Scientist: The target is a NUDIX domain-containing protein from Staphylococcus: MQKTNLIPIFDRNFKNILMCKRINPPFKNMYNLIGGKVEESESLKSSVYREMLEEISLTCDDVILHPIMDITYYQDKQQIYVYSGILNKNYIPPANYEQSLYWIDLQSNFNDLDIFAGNGNLYHILKQSSYILKGV

The starting nanobody, numbered sequentially along its chain, is: EVQLVESGGGVVQPGGSLRLSCAASGFTFSNPVMSWVRQAPGKGPEWVSSVNRRGSNTDYADSVKGRFTISRDNSKNTLYLQMNSLRPEDTALYYCAKDKGFINDWTRSSQGTLVTVSS

Modelled complex:
């Protein structure tokens, strides 16, 4: 099983979710969550803070990430670990050579599979993240 | 498990046409973006075309625009590539590929179908 992480990050007002737009085929302009591969030598917690620093230049001083859920896709031999948090500051996404970052309104239709990645699971992940984060 | 089986390749003269098919199983075919990727001898993989889940939105590499048409039949779990006005530079092993959702990557078979365009 390849281990990967996904990192839903909400703005400080809990109204928007940070997403990246695909810049390479297939289908440029679809929105996805940040995340990446978990290295064999690192913990899940270490991996999510590393990916957050690499992709969006944020650290644990800017957001505390909480474990939310794990998802197994047996057909793709993938295990996904979801960690999520709420920013403690206003954040303007920096220019990035690899992908463009955007704040997406949480009232958006996340079941629109022509716009959002995740093959139908994005809405559920955001709902679970919101539920857990409100209880901390 | 994901299974993708390509067919329809062959030897064709420049200017000819071929239609590739990809039979899919082991997942809900109507959910992911599906793609064609090709690999010419001694070269890395090159994305060719993609189609959204409903078949209503398509995208193409510049090198094939106007000559190739991607389509899918969700009732038959089959992806297609109609290739017209074929050129020698289209010679490659062609693979169909399934988008992995959150991972910016794809799943493909190891086999592919060979297209050879030669005079």

Colleague: All the structures are computer models, and the effects on binding are predicted from them rather than measured.

Scientist: Binder F102 lies against target L6, I80, A117, G118, N121, L122 and I125, and its backbone hydrogen-bonds to N32. What does F102→H do?

Colleague: The calculation has no real preference, so phenylalanine stays. Histidine keeps target L6, I80 and G118, adds Y73, and hydrogen-bonds to Y73, N121 and the G118 backbone. These polar contacts may offset the lost hydrophobic packing.

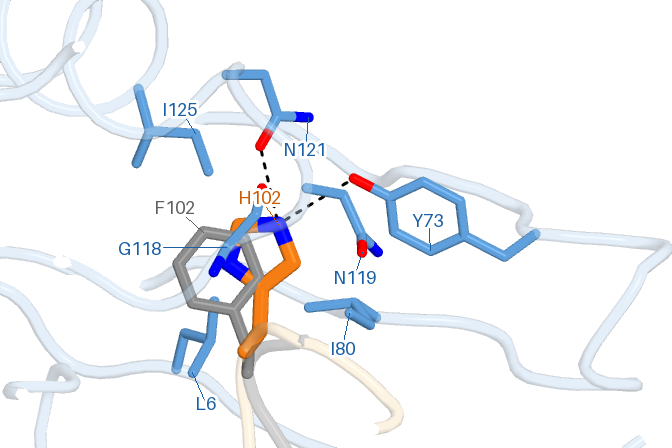
F102→H, with the old side chain in gray, the new one in orange, and target residues including L6, Y73 and N121 in blue. These views use one predicted model apiece and draw its polar contacts as dashes; a bond that most other predictions lack is treated as absent in the text.

Scientist: Binder N52 touches target F27 and hydrogen-bonds to D114. What about N52→S?

Colleague: It ranks about level with the incumbent, which keeps asparagine. Serine still bonds to target D114 but no longer reaches F27. D114 also trades its salt bridge with binder R54 for a hydrogen bond with binder S56, so the changes may roughly cancel.

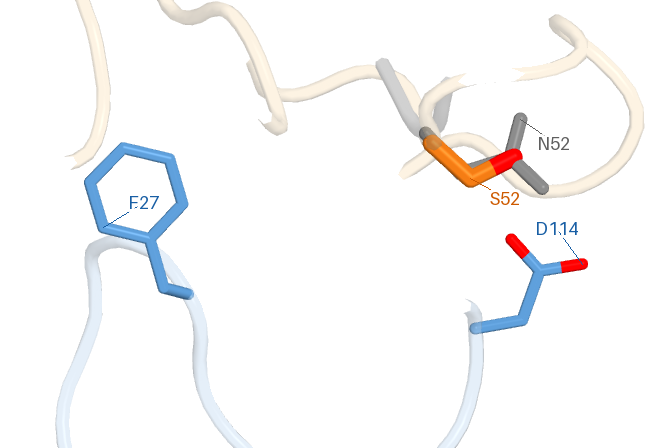
N52→S beside target F27 and D114.

Scientist: How does R53→H fare? The arginine rests on target L113.

Colleague: The calculation favors it, and this mutant becomes the incumbent. Histidine packs against both target L113 and D114, so a compact ring may fit this loop better than a long, flexible chain. Elsewhere, the backbone of binder D99 gains a hydrogen bond to target N119, while binder F102 loses target A117.

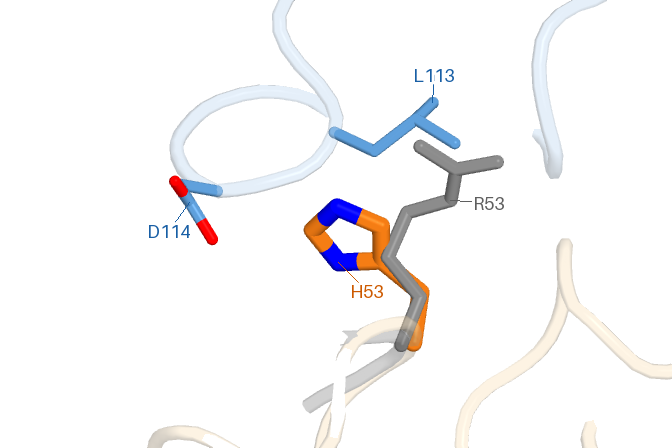
R53→H beside target L113 and D114.

Scientist: Binder N31 only grazes target L113 and N119. What happens with N31→I?

Colleague: That substitution is favored and carried forward. Isoleucine settles against target N119, and its branched, nonpolar side chain probably fills space that asparagine leaves open.

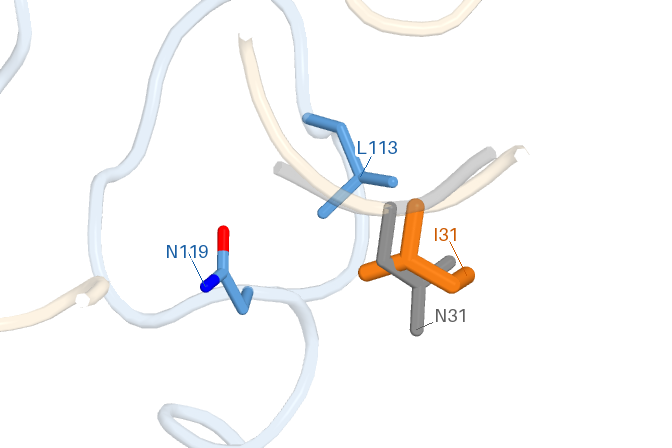
N31→I with target L113 and N119.

Scientist: Next door, binder P32 makes only glancing contact with target N119. And P32→S?

Colleague: It is disfavored, so proline remains. Serine has equally little contact, and the bond from the binder's D99 backbone to target N119 disappears. Proline's rigidity may help hold the neighboring loops in place.

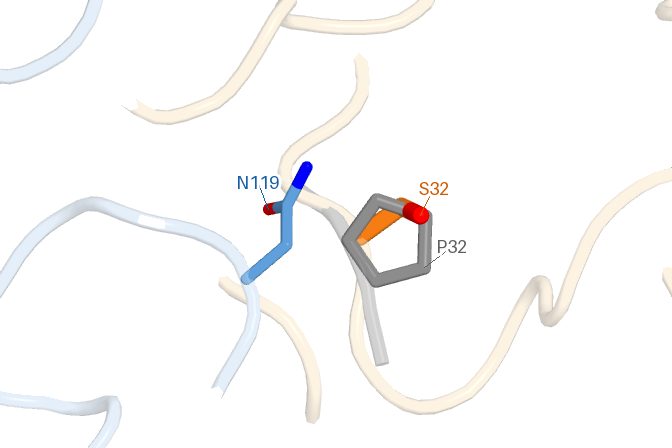
P32→S near target N119.

Scientist: What about F102→N? In the incumbent, the ring meets target L6, A117, G118, N121, L122 and I125, and the backbone bonds to N32.

Colleague: The result is essentially a tie, and F102 is retained. Asparagine packs only against target L6, but keeps the backbone bond and adds side-chain hydrogen bonds to N32 and N121. As with histidine, this pocket seems to accept polar bonding in exchange for packing.

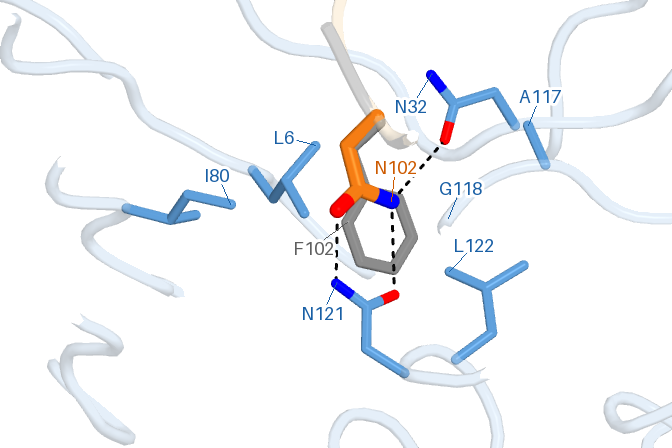
F102→N among target residues including L6, N32 and N121.

Scientist: Binder I103 sits against target T4 and Q78. How does I103→F compare?

Colleague: Phenylalanine is favored by the calculation and joins the incumbent. It leaves target Q78 and spreads across T4, N5, L6, G35 and G36, plausibly because glycines leave a strand surface open to a broad side chain. Binder G101 also gains a backbone-to-backbone hydrogen bond with target G118, although binder F102 loses its contacts with target N32 and N121.

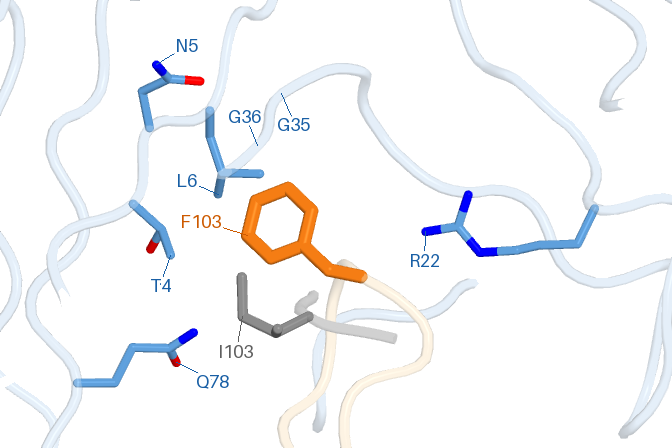
I103→F with target residues including T4, L6, G35, G36 and Q78.

Scientist: Take D99→Y/F103→M. Binder D99 bonds through its backbone to target N119, and F103 covers the patch you just described.

Colleague: The pair is favored, and both substitutions are kept. Tyrosine preserves the backbone bond, packs against target F27 and A117, and hydrogen-bonds to N32. Methionine covers just target G35 and G36. Among other shifts, the backbone of binder K100 bonds to target N119, while binder S50 and N52 lose target F27. Tyrosine's added contacts could explain the gain, but this mutant cannot separate the two substitutions.

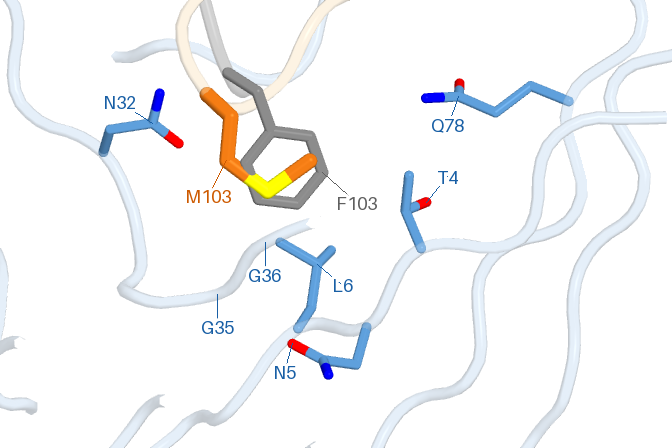
F103→M with target residues including T4, L6, G35 and G36.

Scientist: So binder Y99 now engages target F27, A117, N32 and N119. What does Y99→V do alone?

Colleague: The calculation strongly disfavors it, and tyrosine stays. Valine touches target P26 and F27 and keeps the backbone bond to N119, but reaches neither A117 nor N32. Binder E1, V2 and I31 also lose contacts. The site appears to reward tyrosine's long ring and hydroxyl, which a short hydrophobic group cannot replace.

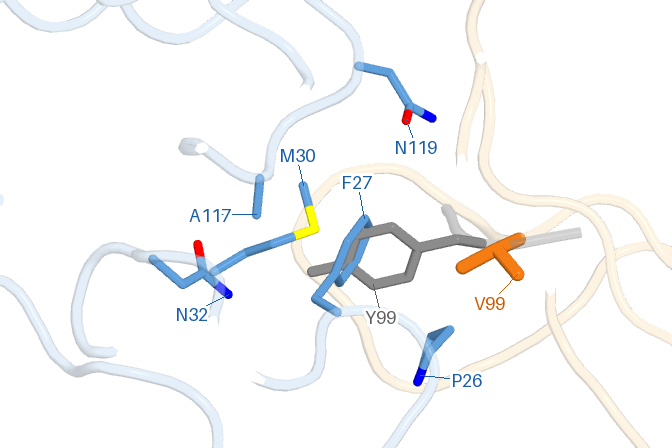
Y99→V with target residues including P26, F27, N32 and A117.

Scientist: And Y99→D/M103→T? Tyrosine starts with those same partners, and methionine lies on target G35 and G36.

Colleague: This mutant is disfavored by a wide margin and is set aside. Aspartate retains target F27 and N119 but loses A117 and N32. Threonine leaves the glycines to touch target T4 and hydrogen-bond to Q78. Given the valine result, removing tyrosine probably contributes, though threonine's share is unknown.

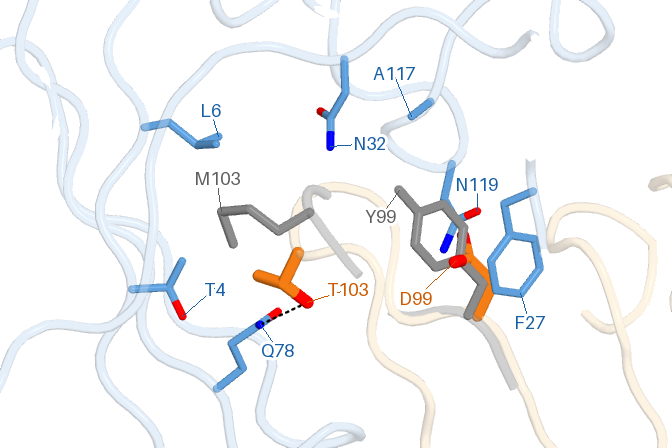
Y99→D/M103→T with target residues including T4, F27, N32 and Q78.

Scientist: The binder's own F27 just brushes target Q75, and binder T107 hydrogen-bonds to target D76. What comes of F27→I/T107→I?

Colleague: The incumbent stands, because the pair is heavily disfavored. Binder I27 packs against target Q75, and binder I107 touches target D76 without the hydrogen bond. Binder V2 also loses its backbone bond with Q75. Replacing a hydroxyl with a nonpolar group beside a carboxylate may be costly, as may removing an aromatic ring that could support the binder's loop.

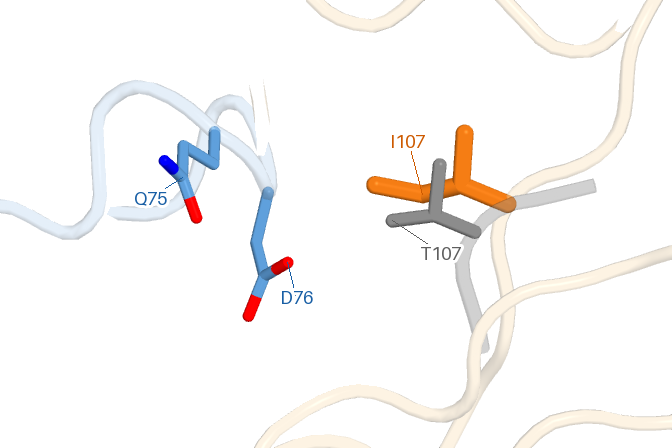
T107→I beside target Q75 and D76.

Scientist: Consider G26→S/Y99→N. Binder G26 scarcely meets target Q75, while Y99 contacts target F27, A117, N32 and N119.

Colleague: The calculation disfavors it, and neither substitution is kept. Serine remains at the fringe of Q75. Asparagine holds target F27 and N119 but misses A117 and N32, and binder K100 loses its bond to N119. That again suggests too short a side chain at 99, although serine could contribute.

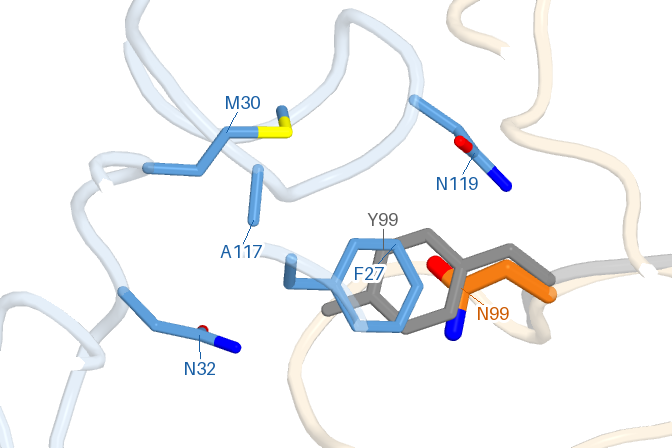
Y99→N with target residues including F27, N32, A117 and N119.

Scientist: Binder F102 now rests against target L6, I80, G118 and I125, and binder D105 hydrogen-bonds to target Q78. What about F102→V/D105→T?

Colleague: It is strongly disfavored, leaving the incumbent unchanged. The model cannot place this mutant reliably on the target, so there are no new contacts to explain the result. Valine may offer neither the ring's reach nor the polar bonds of histidine and asparagine, but losing D105 could matter just as much.

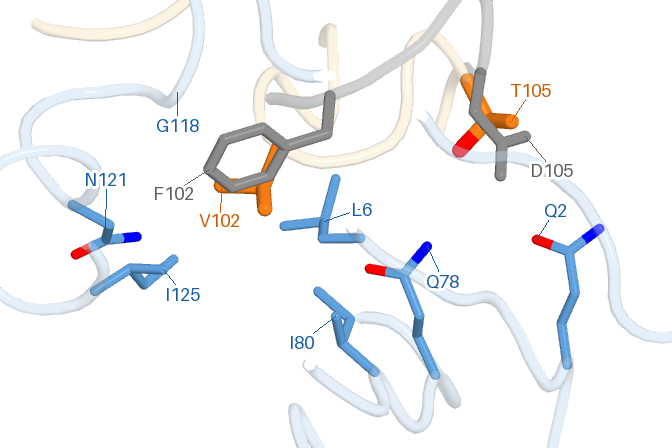
F102→V/D105→T with target residues including L6, Q78, I80 and I125.

Scientist: How about F27→W/K98→N? Binder F27 lightly touches target Q75, and binder K98 forms a salt bridge with target D76.

Colleague: The calculation comes down heavily against this pair, so it is dropped. Its binding geometry is too uncertain to read. Neutral asparagine cannot form the salt bridge, and tryptophan might crowd its loop, but either explanation is conjecture.

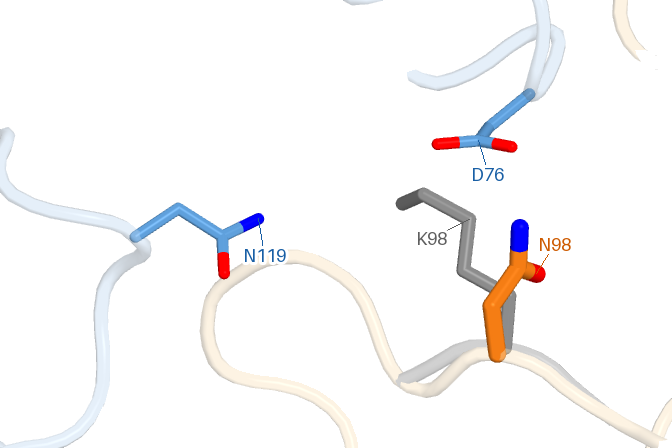
K98→N with target D76 and N119.

Scientist: What happens with Y99→D/K100→N? Y99 contacts target F27, A117, N32 and N119. Binder K100 lies along target D76, hydrogen-bonds to that residue's backbone, and bonds through its own backbone to N119.

Colleague: It is sharply disfavored and is not adopted. Aspartate keeps only the backbone bond to target N119, and asparagine only the packing against D76. Binder E1, V2 and I31 lose contacts too. Binder F102 regains some, apparently too little to compensate for shortening both side chains.

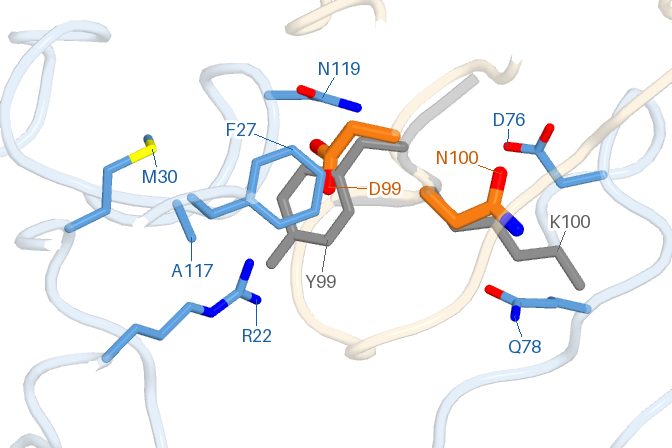
Y99→D/K100→N with target residues including F27, D76, A117 and N119.

Scientist: Which design ranks highest overall?

Colleague: The one carrying N31→I/R53→H/D99→Y/I103→M. The calculation favors it greatly over the start, and its interface is predicted with confidence. Its sequence is: EVQLVESGGGVVQPGGSLRLSCAASGFTFSIPVMSWVRQAPGKGPEWVSSVNHRGSNTDYADSVKGRFTISRDNSKNTLYLQMNSLRPEDTALYYCAKYKGFMNDWTRSSQGTLVTVSS

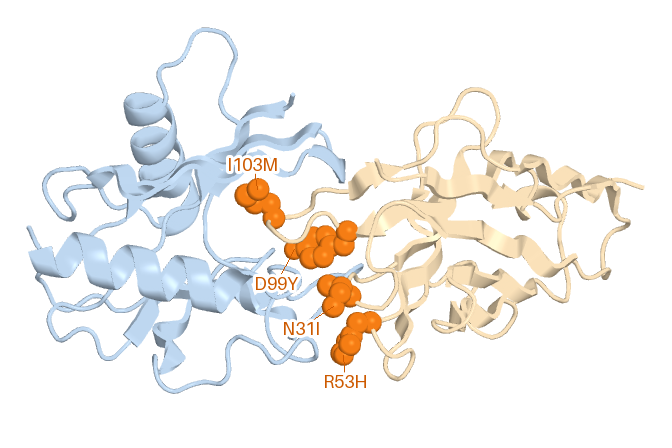
The whole final complex, with the target in pale blue, the binder in pale orange, and side chains that differ from the start as orange spheres.

Scientist: What does this target want from a binder, then?

Colleague: The predictions favor an interface built around binder residues 98 to 107. The clearest preference is tyrosine at 99, with its ring against target F27 and A117 and its hydroxyl bonded to N32. At 103, phenylalanine is favored over isoleucine and reaches target G35 and G36. Methionine reaches them too, though its own effect is not isolated. Position 102 accepts phenylalanine or a polar residue that hydrogen-bonds within the pocket.

Around that core, the predictions favor isoleucine at 31 and histidine at 53 against the target loop bearing L113, D114 and N119, with proline kept at binder 32. Binder W47 and W106 cover the target's P25 to F27 stretch, while binder R54 and K98 supply positive charges for target D114 and D76.

The substitutions to avoid are short side chains at 99 and serine at 32. Mutants that replace the polar side chains of binder K98, K100, D105 or T107 are also strongly disfavored. Each carries a second substitution, so keeping those residues is a sensible precaution whose individual value remains uncertain.